The target is an NADPH-dependent FMN reductase from Hyphomicrobiales, possibly a single domain of it. The binding site spans several helices and their neighbouring loops, and the binder is a 117-residue nanobody.

Target sequence: MKISVISGSQRPNSQSLKVATYLAGRLKERNVVAGDPIDLGLAPLPFWDESAFSGASSPLNDAWKPISDELSFCDGFVVVVPEWHGMVPPALKNMLLLCTSELAHKPGLIVGISASSGGTYPVVELRVTGFKNNRICWIPDHVIIRGVKGMLNGTPAMDAEAEEAIKGRCDFSLAMLIEYAKALRQVRESEAFDLKTYAFGM

Starting nanobody: QWQLVESGGGLVQAGGSLRLSCTASGFTLSDFPVGWYRQTAGNEREWVAFIDRVGKTEYADSVKGRFTISRDNAKNTVYLQMNSLKPEDTAVYYCAAKNPEIVSPSWGQGTPVTVSS

A model of the two together, with the target as the first chain:
């Protein structure tokens, strides 16, 4: 089983990357291949343009190719998303525009993060719009980590009870994601699965 | 017509080596990421190894350090070099190419590998 983990921040060395790295470690402990997180802050994708249709070499297609390949082989994925002005960051929105079939009918776990008391709005945004043509199946559970700078640092948190609660939610949600990844493989292997004829959603 | 054909399986003693081949016809294999999978009777297919279009590789923990995936674009072929084989590696091995426009991989017949103690 392979589950990809995405750090949705476009900042280098982000709190999103810290959380993504933690979750990848928890997946490895469950005998799931996670690899290194896909870090949207390391080498930003160019904005989507019409070169995406050709598949020919271009700055966009060359930057997208290794991410597309990684996602194409995963059974499910995790996205760690910071709340920026109540929105999903542009880099993550741009990556989702580039997704066509790579994540289609695969389960996704949303992990919203905030330096303060936010983190909910990007979860809602992804559930409402982040599935139509890329066919992502967001699982019913999600995690929101508030005060993220003081959490998951490998040292005792100021609020140890809050940190243990978040670790417990992460473990539960990852366990559920793994089960959805097993179940949704049957959907993709079924005779009903025809994205060649029905490439786009409504 | 797109086809992927697995070959190179057989019977080998524990500690031995085999090289599996995944050869494409009807399309250029280097245009796609390629994965190897294996299946034992009564179990789900498990992911073994992956190579992307730029040559980046990943492996399942159970085979890391023993198996190597590689491409030969001139032969339109992807290889799985399997070293230090264990009885637990006994399975039918399959390859799949992922087209970003088509999610579901086409499964071939596979190539059986048996590792005897």

Residues are numbered sequentially along each chain, without an antibody numbering scheme. Nothing here is measured in a lab: every structure and outcome is a computational prediction.

At the start, the binder's Pro33, Tyr37, Phe50 and Lys98 gather around target Phe73. Binder Glu44, Arg53 and Glu58 form salt bridges with target Arg185, Asp69 and Lys2, respectively. Each design is built on and compared with the parent, meaning the best design so far.

## Design 1: position 101

Tryptophan in place of Glu101, in CDR3, is expected to hurt. The glutamate has no stable target contact, and with tryptophan the nanobody cannot be placed reliably, so contacts do not explain the loss. The starting design remains the parent.

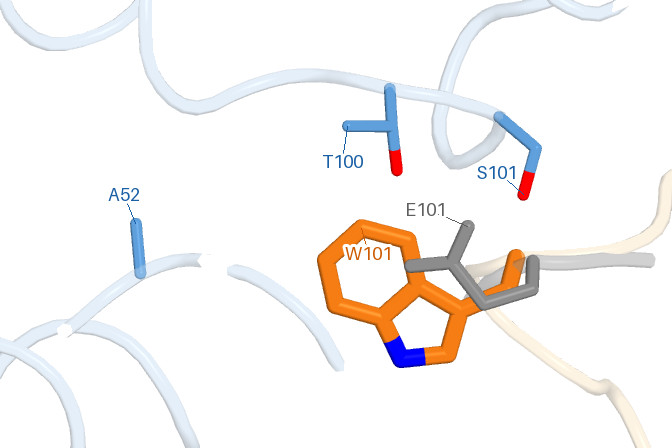
Tryptophan (orange) in place of Glu101 (gray), with target Ala52, Thr100 and Ser101 (blue). Each close-up shows one of several predicted models, with close polar atoms joined by dashes; a bond that most other predictions lack is treated as absent in the text.

## Design 2: positions 100, 101 and 102

CDR3 takes arginine in place of Pro100, tryptophan in place of Glu101 and glutamate in place of Ile102. Predicted affinity rises sharply, and this becomes the parent.

Of the old residues, only the proline holds the target steadily, through a backbone hydrogen bond to Ser101. Arg100 hydrogen-bonds to the backbone of target Ala52 and Leu98, uses its own backbone to bond with target Thr100 and Ser101, and forms a salt bridge with target Glu102. Trp101 lies against target Phe53 and Thr100, the backbone of binder Glu102 bonds to target Ser101, and binder Val103 now reaches target Leu195. Since tryptophan alone is unfavourable, its fit probably depends on its new neighbours.

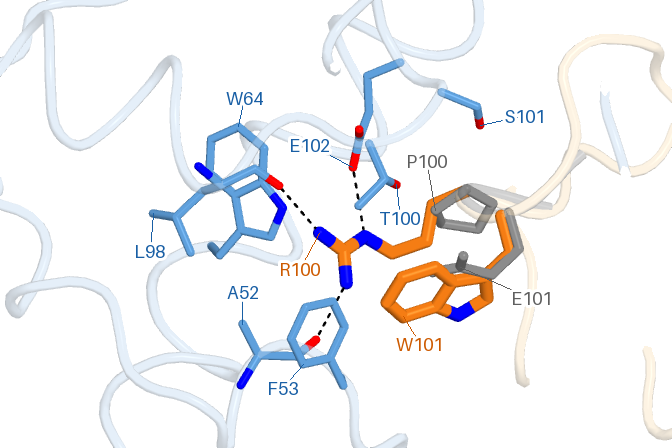
Arginine and tryptophan in place of Pro100 and Glu101, with target Ala52, Phe53, Leu98, Thr100, Ser101 and Glu102.

## Design 3: position 53

Threonine in place of Arg53, in CDR2, is predicted to weaken binding and is not kept. Both residues rest against target Lys65 and Asp69, but a hydrogen bond replaces the salt bridge to Asp69. Binder Asp31 gains a backbone bond to Lys65, while CDR3 loses contacts with target Ala52 and Phe53, so some of the cost may arise away from the substitution.

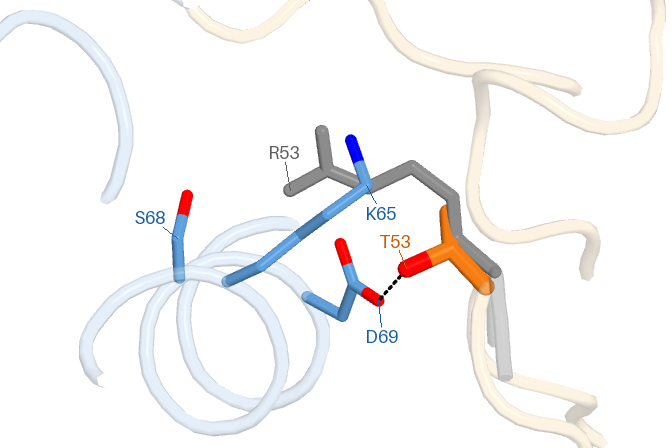
Threonine in place of Arg53, with target Lys65, Ser68 and Asp69.

## Design 4: positions 53 and 99

Threonine in place of Arg53, now with aspartate in place of Asn99 in CDR3, is expected to reduce affinity greatly. The parent stays. Asn99 bonds through its backbone to target Ser101, and the new design yields no trustworthy complex. Comparison with design 3 points to the aspartate for the extra loss, perhaps because its charge unsettles the loop.

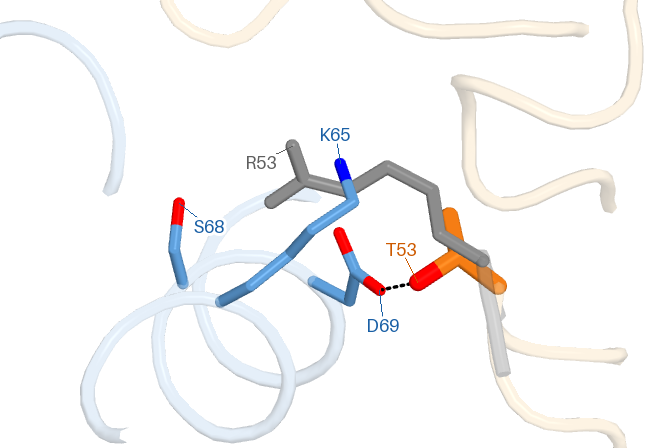
Threonine in place of Arg53, beside target Lys65, Ser68 and Asp69.

## Design 5: positions 33 and 53

With isoleucine in place of Pro33 in CDR1 and lysine in place of Arg53, predicted affinity falls steeply, and both are discarded. The proline sits against target Asp69 and Phe73, where a branched side chain may fit poorly. Lysine keeps arginine's charge but has less reach. With the new binding geometry uncertain, neither can be singled out.

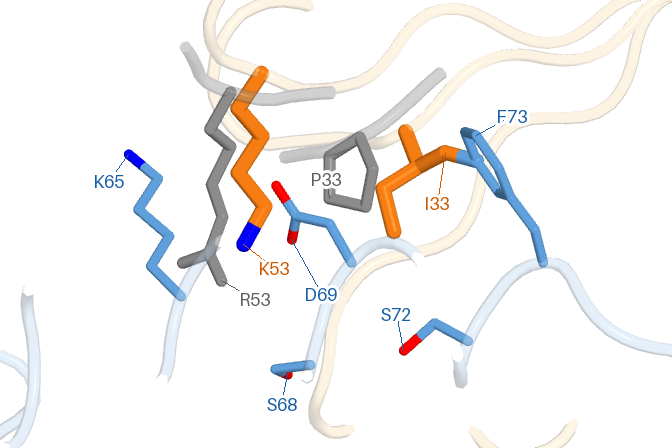
Lysine in place of Arg53 and isoleucine in place of Pro33, with target Lys65, Asp69 and Phe73.

## Design 6: positions 34, 58 and 99

Isoleucine in place of Val34 (CDR1), glycine in place of Glu58 (CDR2) and tyrosine in place of Asn99 are predicted to diminish binding severely. No dependable arrangement emerges, and the parent stands. Glycine cannot supply Glu58's salt bridge to target Lys2 or its side-chain packing with target Val33, though the other substitutions may also contribute.

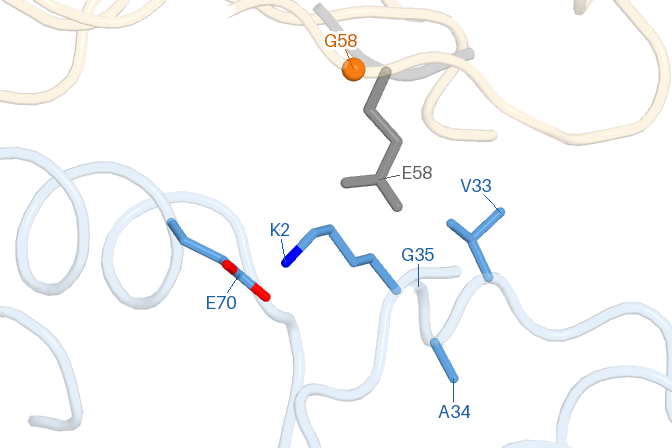
Glycine in place of Glu58, with target Lys2, Val33 and Glu70.

## Design 7: positions 35, 100 and 103

Glutamine in place of Gly35 (CDR1), with tyrosine in place of both Arg100 and Val103, is expected to hurt badly. None is kept, and the modelled complex is too uncertain to interpret. Tyrosine cannot reproduce Arg100's salt bridge. Added bulk might also crowd target Phe73, which Gly35 grazes, or target His105, Arg188 and Leu195, which surround Val103.

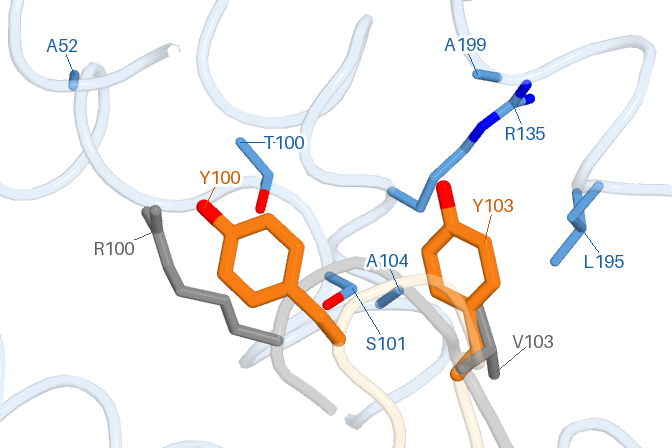
Tyrosines in place of Arg100 and Val103, with target Ala52, Thr100, Ser101 and Leu195.

## Design 8: positions 50 and 102

Histidine in place of Phe50 (CDR2) and threonine in place of binder Glu102 are expected to reduce affinity, so the parent is unchanged. Threonine preserves the backbone bond to target Ser101. Histidine still meets target Phe73 but trades Asp69 for Lys2, while binder Tyr37 and Arg45 lose their holds on target Phe73 and Arg185. The smaller, more polar ring may disturb the aromatic cluster, though its effect is not isolated.

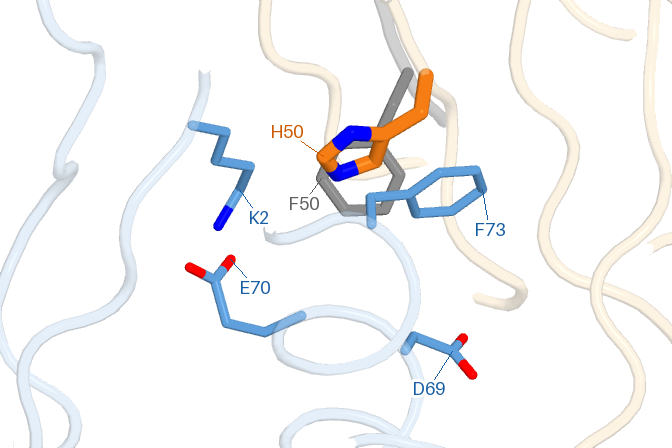
Histidine in place of Phe50, with target Lys2, Asp69, Glu70 and Phe73.

## Design 9: positions 34 and 53

Phenylalanine in place of Val34, with threonine in place of Arg53, is predicted to strengthen binding. Both pass into the new parent.

Threonine again exchanges the salt bridge to target Asp69 for a hydrogen bond. Binder Trp47 gains packing with target Met1, and Arg100 with target Glu102. Because threonine alone is unfavourable, Phe34 appears to make the difference. Like valine, it only brushes target Phe73, so it may act by adjusting the nanobody's internal packing.

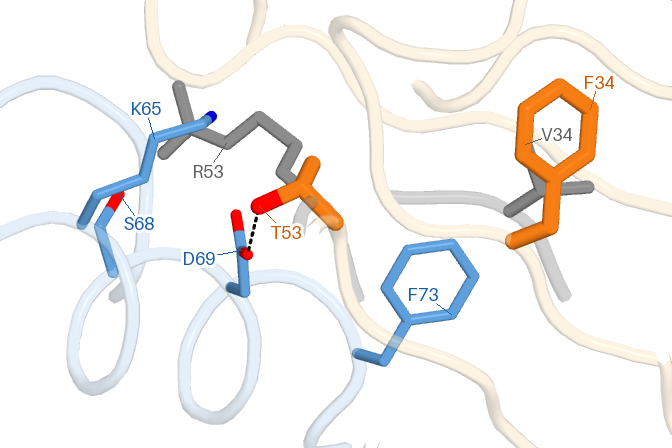
Threonine in place of Arg53 and phenylalanine in place of Val34, with target Lys65, Asp69 and Phe73.

## Design 10: position 102

With aspartate in place of binder Glu102, predicted affinity falls markedly, and glutamate stays. The backbone bond to target Ser101 survives, but Arg100 no longer nestles against target Glu102. Shortening the side chain may shift the loop, although this small contact change hardly explains so large a loss.

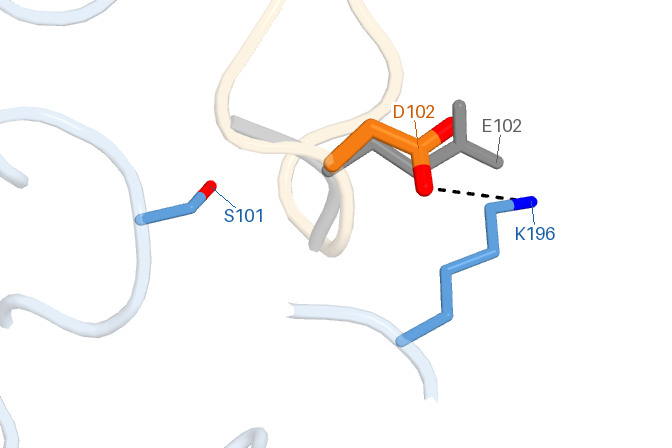
Aspartate in place of binder Glu102, with target Ser101 and Lys196.

## Design 11: position 34

Isoleucine in place of Phe34 is predicted to weaken binding greatly and is dropped. Phenylalanine has little direct target contact, yet with isoleucine the nanobody finds no convincing placement. This suggests a structural role that a branched aliphatic side chain fills poorly.

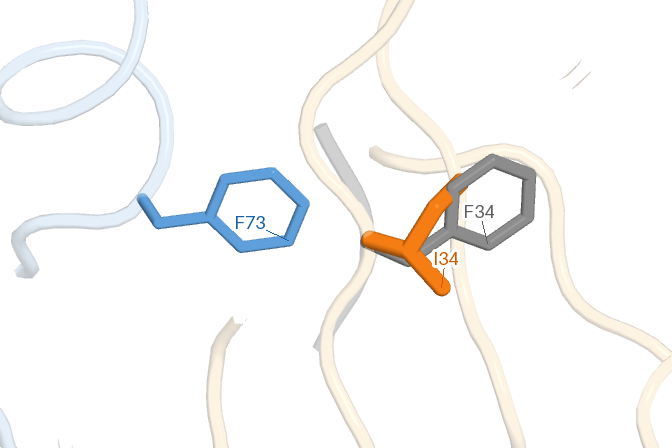
Isoleucine in place of Phe34, with target Phe73.

## Design 12: position 100

Methionine in place of Arg100 is expected to reduce affinity sharply, so arginine stays. The new complex is poorly defined. Methionine is long and flexible but cannot form the salt bridge to target Glu102 or donate a side-chain hydrogen bond to target Leu98, suggesting that arginine's charged tip matters.

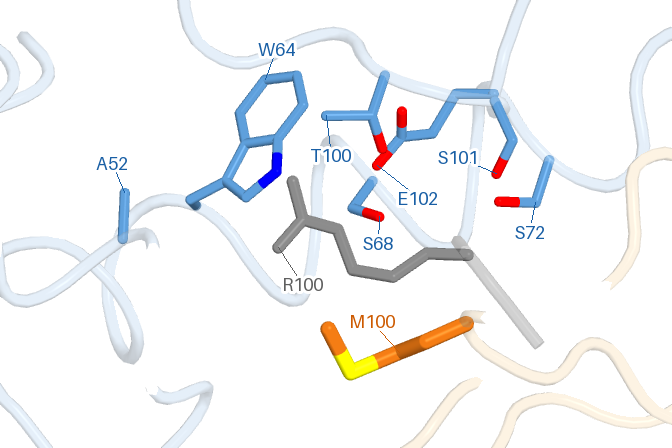
Methionine in place of Arg100, with target Ser68, Thr100, Ser101 and Glu102.

## Design 13: position 54

Glycine in place of Val54, in CDR2, is predicted to boost binding and is carried forward. Neither residue contacts the target consistently, but binder Glu58 no longer sits close to the like-charged target Glu70. Glycine's backbone freedom may let the loop ease that repulsion.

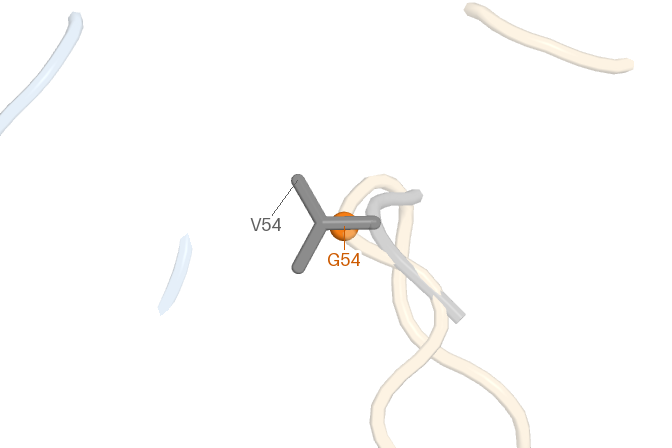
Glycine in place of Val54, with no target residue near enough to draw.

## Design 14: positions 33, 59 and 103

Tyrosine in place of Pro33, phenylalanine in place of Tyr59 (CDR2) and glutamate in place of Val103 are expected to hurt severely. The parent stands, and no reliable structure shows the cause. Tyr59 only skims target Val33, so likelier explanations are crowding at target Phe73 by Tyr33, or a charge where Val103 meets the hydrophobic target Leu195.

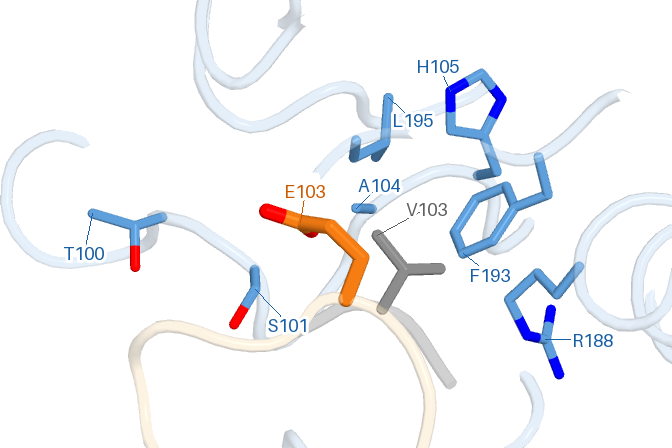
Glutamate in place of Val103, with target His105, Arg188 and Leu195.

## Design 15: positions 34 and 101

Leucine in place of both Phe34 and Trp101 is predicted to diminish binding greatly, and neither is kept. Leu34 still grazes target Phe73. Leu101 gives up tryptophan's packing with target Phe53 and Thr100, and Arg100 loses backbone bonds to target Thr100 and Ser101. The broad indole ring may steady CDR3, though position 34 could share the blame.

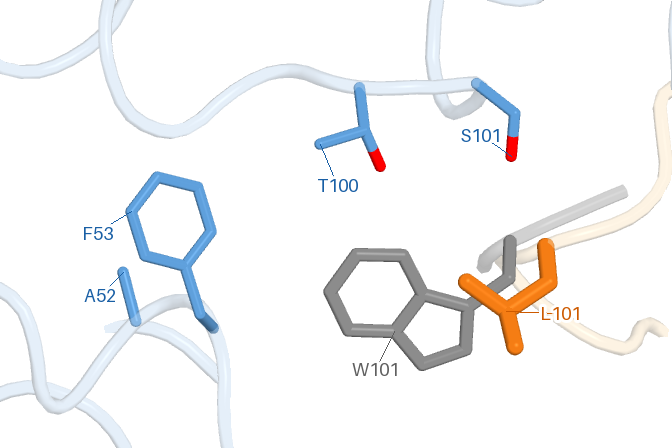
Leucine in place of Trp101, with target Ala52, Phe53, Thr100 and Ser101.

## Design 16: positions 53, 98 and 99

With histidine in place of Thr53, methionine in place of Lys98 (CDR3) and leucine in place of Asn99, predicted affinity falls steeply. The parent is retained. Its Thr53 and Lys98 hydrogen-bond to target Asp69 and Ser101, respectively. Disrupting these bonds is a plausible cause, but the new interface is too uncertain to tell.

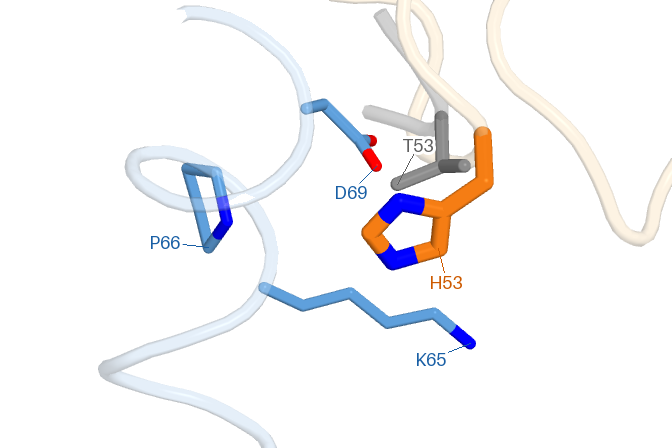
Histidine in place of Thr53, with target Lys65, Pro66 and Asp69.

## Design 17: positions 34 and 101

Methionine in place of Phe34 and histidine in place of Trp101 are predicted to weaken binding and are not adopted. Met34 stays at the edge of target Phe73. Histidine, like leucine, loses the packing with target Phe53 and Thr100, and Arg100 loses bonds to target Leu98 and Ser101. A new salt bridge from binder Glu102 to target Lys196 apparently fails to compensate. Again, the two substitutions cannot be separated.

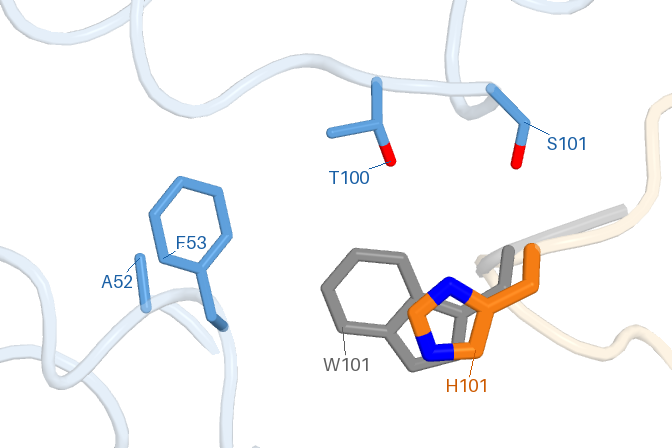
Histidine in place of Trp101, with target Ala52, Phe53, Thr100 and Ser101.

## What the predictions favor

Design 13 is the best overall, with a confidently modelled interface and predicted affinity far above the start. It carries Phe34, Thr53, Gly54, Arg100, Trp101 and Glu102.

Final nanobody: QWQLVESGGGLVQAGGSLRLSCTASGFTLSDFPFGWYRQTAGNEREWVAFIDTGGKTEYADSVKGRFTISRDNAKNTVYLQMNSLKPEDTAVYYCAAKNRWEVSPSWGQGTPVTVSS

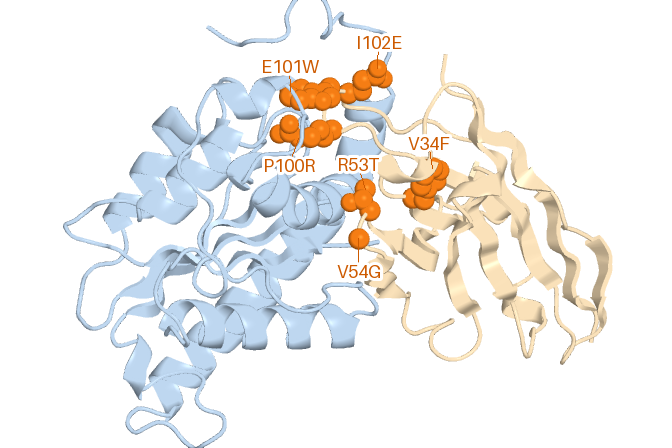
The final complex, with the target pale blue, the binder pale orange and the side chains that differ from the start as orange spheres.

The predictions favor a CDR3 fitted to the target loop around Ser101. That means arginine at binder position 100 for hydrogen bonds and a salt bridge, tryptophan beside it to cover target Phe53, glutamate rather than aspartate at 102, and a compact hydrophobic residue at 103.

Around target Phe73, they favor keeping binder Pro33, the aromatic Tyr37 and Phe50, and Lys98, with Glu44 and Glu58 supplying salt bridges farther out. Phe34 and Gly54 appear to help indirectly, and threonine at 53 is favored in combination with Phe34.

The clearest things to avoid are methionine at 100, aspartate at 99 or 102, isoleucine at 34, and tryptophan at 101 without its accompanying CDR3 substitutions. Smaller residues at 101 and bulkier or charged ones at 103 are also suspect, as is added bulk at 33, though these are seen only alongside other changes.